# Refining a minibinder against the receptor-like kinase SD2-5

The target comes from the G-type lectin S-receptor-like serine/threonine-protein kinase SD2-5 of Cryptomeria japonica.

Target sequence: MLVYEFLPNGSLDKWIFANDTHQNVLDLKTRTKVALHIARGLTYLHEQCQQRIIHLDIKPQNILLDENFNAKVSDFGLAKLIDRDQSQVISMTRGTLGYMAPELLNKHVSVKADVFSFGIMLVEIVSGKKSRELSDDSLFSVLRNKAEEGRLSDFVGPGLKDEGVDADEEAVKMLRLGMLCIQDDLMSRPTMSTEVKKLEGMIELHSAPSTSSSPSDNPFPSTAKPDRLALSYAPPSSVLSGR

Starting binder, 74 residues: QDEDSEVKVRLNEKQAERFAKLLLRRLRQKADDDDAELEIELEEQDDGDIIATIEPNSGFSRDELLAIYRKVKQ

The site centres on target residues Ser91 to Leu97, which pair backbone to backbone with the binder's second strand and the preceding loop. Target Leu97, Met100 and Leu105 offer a hydrophobic surface, while target Asp57, Lys59, Arg94, Lys107 and Arg132 supply charges. The binder's first helix also lies against the site.

All structures and binding outcomes here are computed predictions, not measurements. Each candidate is built from and compared with the reference, the best design so far. Residues belong to the binder unless marked as the target's.

## 1. Glu37 to Ile, Glu39 to Gln

This candidate greatly underperforms the starting design in silico. Both glutamates form salt bridges with target Lys59, and Glu39 also pairs with target Arg94. Removing both charges may cost too much attraction, but the candidate has no reliable pose to inspect.

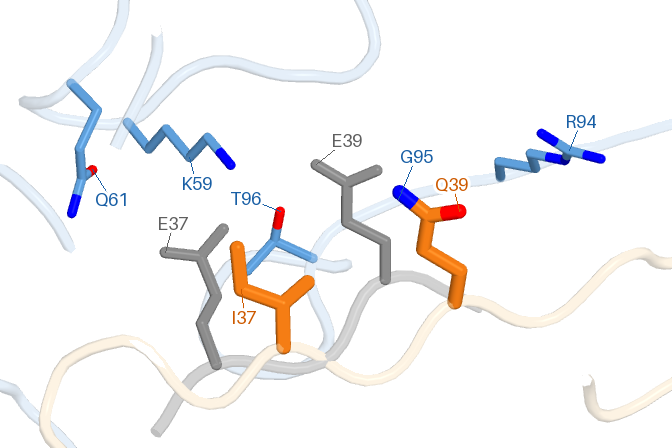
Glu37 to Ile and Glu39 to Gln near target Lys59, Gln61 and Arg94, with old side chains gray, new ones orange and target residues blue. These views use one predicted model apiece and draw its polar contacts as dashes; the text follows the consensus of the predictions, so the two can differ.

## 2. Leu27 to Tyr, Glu44 to Gln

The pair underperforms the reference in silico. On the helix, Tyr27 still rests against target Arg132 and adds a hydrogen bond to it. On the strand, Gln44 reduces a salt bridge with target Lys107 to a hydrogen bond. Either mutation could be responsible.

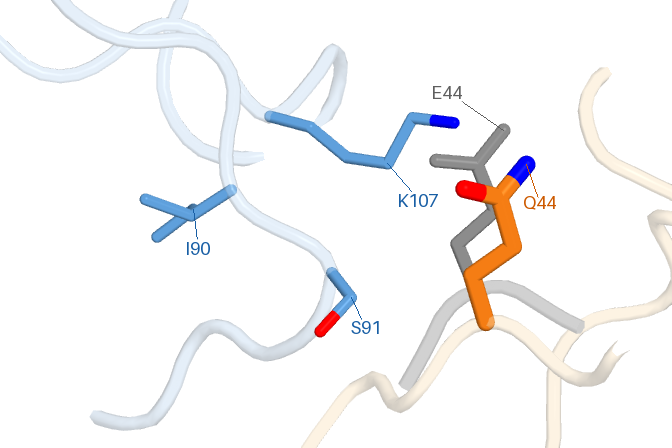
Glu44 to Gln beside target Ser91 and Lys107.

## 3. Glu37 to Asp, Glu44 to His

In silico, this candidate roughly matches the reference and is not kept. The shorter Asp37 trades a salt bridge with target Lys59 for one with target Arg132. His44 gives up the salt bridge to target Lys107 but gains contact with target Leu105 and Asn106. Gains and losses may cancel.

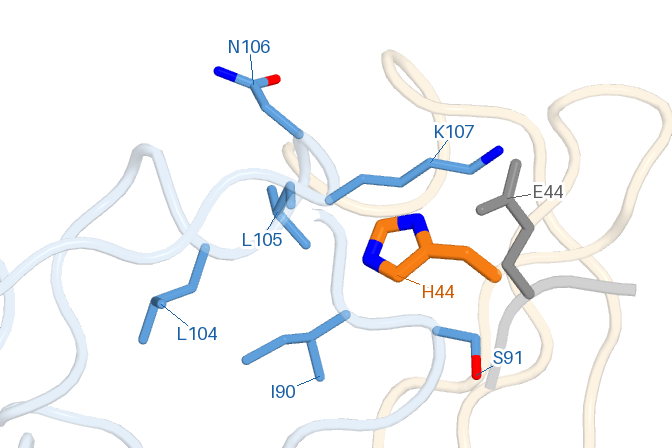
Glu44 to His near target Leu105, Asn106 and Lys107.

## 4. Glu13 to Met, Asp34 to Gly

Together these mutations underperform in silico. Met13 touches target Lys107 but cannot keep glutamate's salt bridge. Gly34 gains a backbone hydrogen bond to target Lys130, which aspartate only grazes. The lost charge pair or a more flexible loop may outweigh that gain.

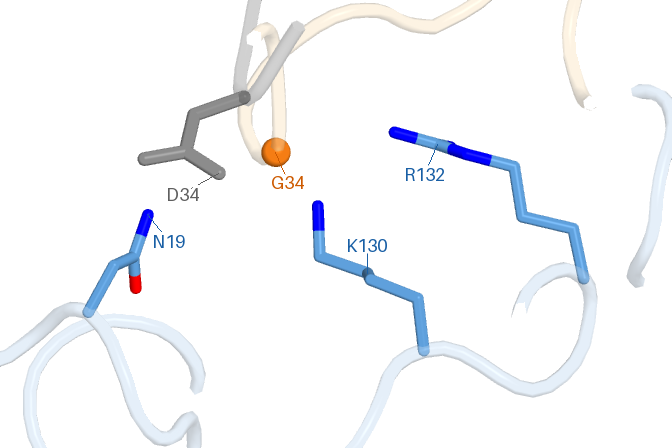
Asp34 to Gly beside target Lys130 and Arg132.

## 5. Glu41 to Arg, Glu43 to Tyr

The candidate underperforms by a wide margin in silico and cannot be placed with confidence. Both strand glutamates lie against target Met92, and Glu41 also meets target Arg94. Arg41 might repel that arginine, though the bulkier Tyr43 could also contribute.

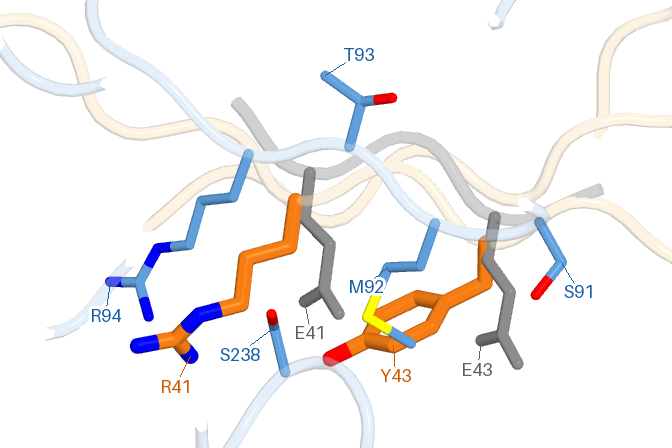
Glu41 to Arg and Glu43 to Tyr, overlaid on the reference pose near target Met92 and Arg94.

## 6. Ala36 to Lys, Ile50 to Thr

This combination underperforms severely in silico, leaving its pose uncertain. The Ala36 backbone hydrogen-bonds to target Arg132, so lysine would bring like charges close. Ile50, on the third strand, scarcely reaches the target, and a polar replacement might disturb the binder's own packing.

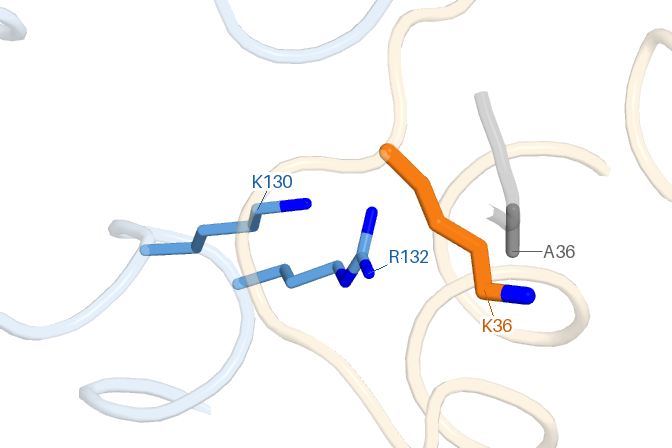
Ala36 to Lys, overlaid on the reference pose near target Lys130 and Arg132.

## 7. Glu39 to Gln, Glu44 to Tyr

This candidate outperforms the reference in silico, and both mutations are carried forward. Gln39 gives up its salt bridges but hydrogen-bonds to target Arg94 and removes a negative charge near target Asp57.

Tyr44 loses the salt bridge to target Lys107 while keeping the backbone pairing with target Ser91. Its ring adds packing against target Met92, Thr93 and Val109, and it hydrogen-bonds to target Thr93 and the backbone of target Leu104. Nearby, Leu42 gains contact with target Met100 and Leu104. Tyrosine's ring and hydroxyl seem suited to this partly polar surface, although neither mutation is tested alone. Since Gln39 also appears in candidate 1, that loss probably involves Ile37.

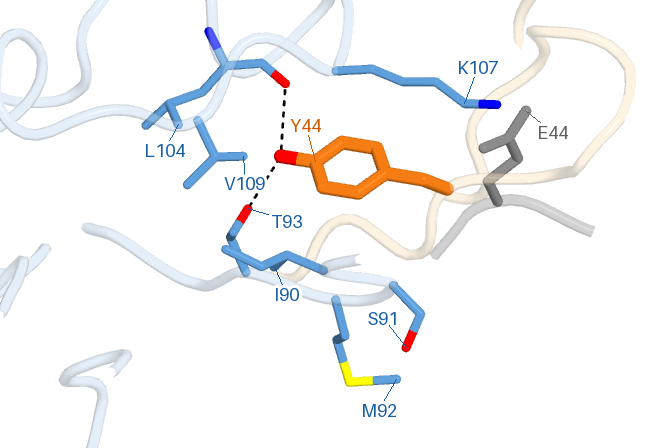
Glu44 to Tyr among target Met92, Thr93, Leu104, Lys107 and Val109.

## 8. Ala31 to Leu, Glu43 to Gly

The result is about level with the reference in silico, and neither mutation is retained. Leu31 packs against target Glu133, which alanine hardly reaches, while Gly43 loses most contact with target Met92. Leu23 and Leu27 also lose their packing on target Leu97. These changes may be minor or may offset each other.

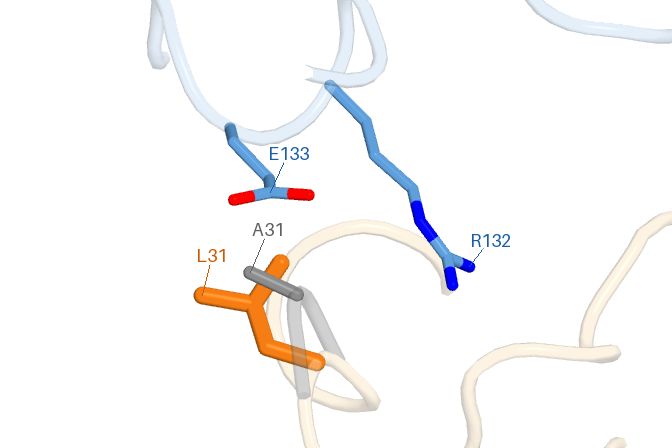
Ala31 to Leu beside target Arg132 and Glu133.

## 9. Gln39 to Asp, Tyr44 to His

In silico, the pair underperforms heavily. Asp39 hydrogen-bonds to target Thr96 in place of target Arg94 and restores a negative charge. His44 keeps the backbone pairing but loses tyrosine's other hydrogen bonds and its contacts with target Met92, Thr93 and Val109. Leu42 loses its added packing too. Much of what candidate 7 gains appears to be undone.

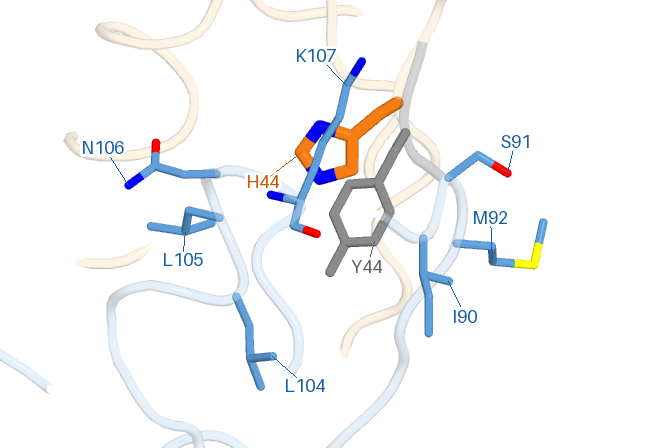
Tyr44 to His near target Met92, Leu105 and Lys107.

## 10. Leu42 to Phe, Asp46 to Tyr

This candidate greatly underperforms the reference in silico. Phe42 keeps the backbone bond to target Thr93 and now packs against it, but loses target Leu104. Ile40 and Tyr44 lose contact with target Leu97 and Val109, respectively. Position 46 has little target contact in either form, so a plausible reading is that the larger Phe42 unsettles the strand.

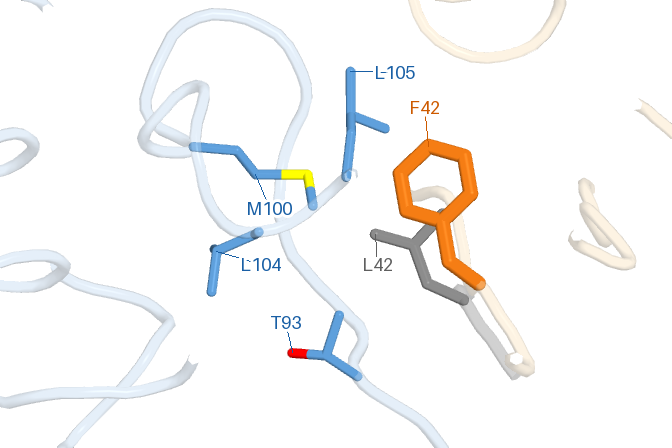
Leu42 to Phe among target Thr93, Met100, Leu104 and Leu105.

## 11. Leu24 to Phe, Gly48 to Tyr

The candidate outperforms in silico and becomes the reference, with both mutations. Leu24 contacts target Leu97, whereas Phe24 also reaches target Gly98, Arg132 and Asp136. Arg28 gains hydrogen bonds to the backbone of target Arg132 and Glu133, although Leu23 loses target Leu97. Position 48 only brushes target Lys107 before and after. The Phe24 ring may therefore help by filling space beside the helix, but its effect is not isolated.

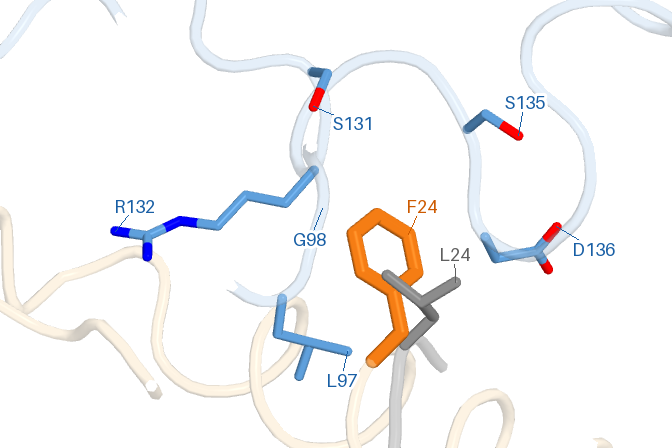
Leu24 to Phe among target Leu97, Gly98, Arg132 and Asp136.

## 12. Glu17 to Lys, Glu37 to Phe

These mutations underperform sharply in silico and yield no dependable pose. Glu17 only skims target Leu105, whereas Glu37 forms a salt bridge with target Lys59. As in candidate 1, a hydrophobic residue at 37 seems a poor partner for that lysine, though the charge reversal at 17 may also matter.

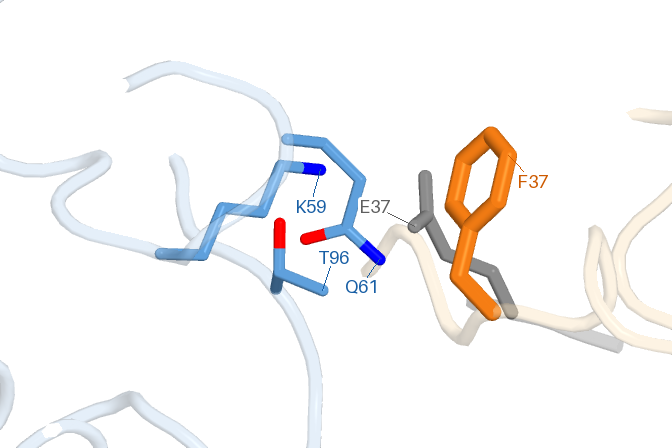
Glu37 to Phe, overlaid on the reference pose near target Lys59, Gln61 and Thr96.

## 13. Asp34 to Gln, Leu38 to His

Here the candidate strongly underperforms in silico, and its placement is unresolved. In the reference, Asp34 bonds to target Lys130 through its backbone, which glutamine could also do. Leu38 both pairs with and packs against target Leu97, and polar histidine may fit that hydrophobic contact poorly.

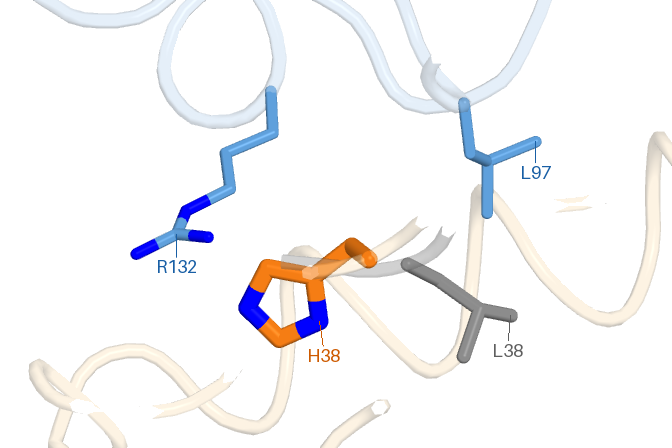
Leu38 to His, overlaid on the reference pose near target Leu97 and Arg132.

## 14. Gln39 to Trp, Tyr44 to Asn

The pair underperforms by a large margin in silico, with no trustworthy pose. Gln39, which hydrogen-bonds to target Asp57 in this reference, gives way to a bulky ring in charged surroundings. Asn44 is probably too short to span tyrosine's contacts. Either could account for the loss.

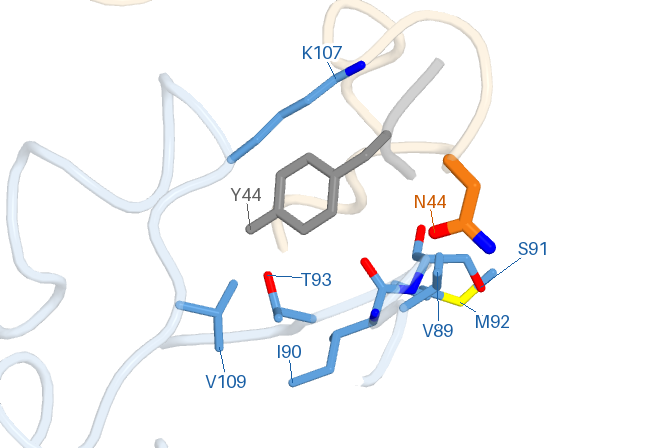
Tyr44 to Asn, overlaid on the reference pose near target Met92, Thr93 and Val109.

## 15. Phe24 to Leu, Leu38 to Glu

In silico, this candidate greatly underperforms and is not confidently docked. Both mutated positions pack against target Leu97 in the reference. Earlier designs dock with Leu24, so the likelier cause is Glu38, which would put a charge against a hydrophobic side chain.

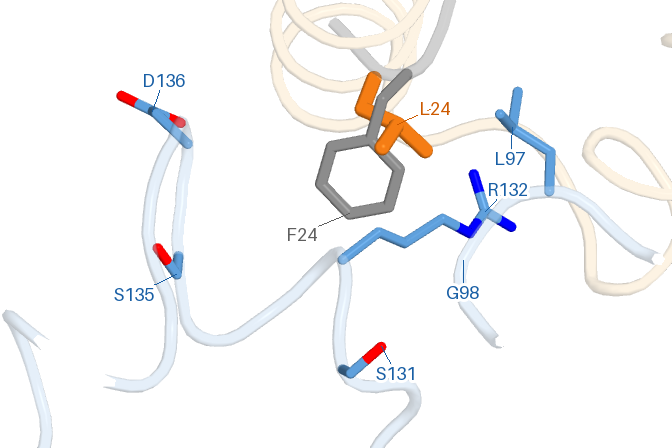
Phe24 to Leu near target Leu97, Gly98, Arg132 and Asp136.

## The final design

Candidate 11 is the best overall and far outperforms the starting design in silico. It carries Leu24 to Phe, Glu39 to Gln, Glu44 to Tyr and Gly48 to Tyr, and its interface is predicted with confidence.

Final sequence: QDEDSEVKVRLNEKQAERFAKLLFRRLRQKADDDDAELQIELEYQDDYDIIATIEPNSGFSRDELLAIYRKVKQ

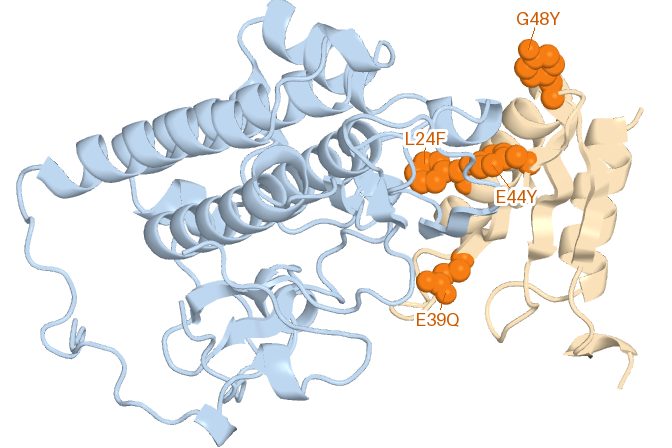
The final complex, with the target pale blue, the binder pale orange and side chains that differ from the start as orange spheres.

## What this target wants from a binder

The predictions favor an extended segment whose backbone at positions 38, 40, 42 and 44 pairs with target Leu97, Gly95, Thr93 and Ser91. Because the mutations come in pairs, individual side-chain preferences remain inferences. Aliphatic residues suit 38, 40 and 42, and tyrosine at 44 combines broad packing with hydrogen bonds. An acid suits 37, facing target Lys59, and a neutral amide suits 39, near target Asp57. On the helix, the favored design has an aromatic ring at 24, leucine at 27 and an arginine at 28 that bonds to the target backbone.

The predictions disfavor hydrophobic residues at 37, polar or charged ones at 38, extra bulk at 42 and smaller replacements for Tyr44. More tentatively, they argue against positive charges at 36 and 41, beside the target's arginines.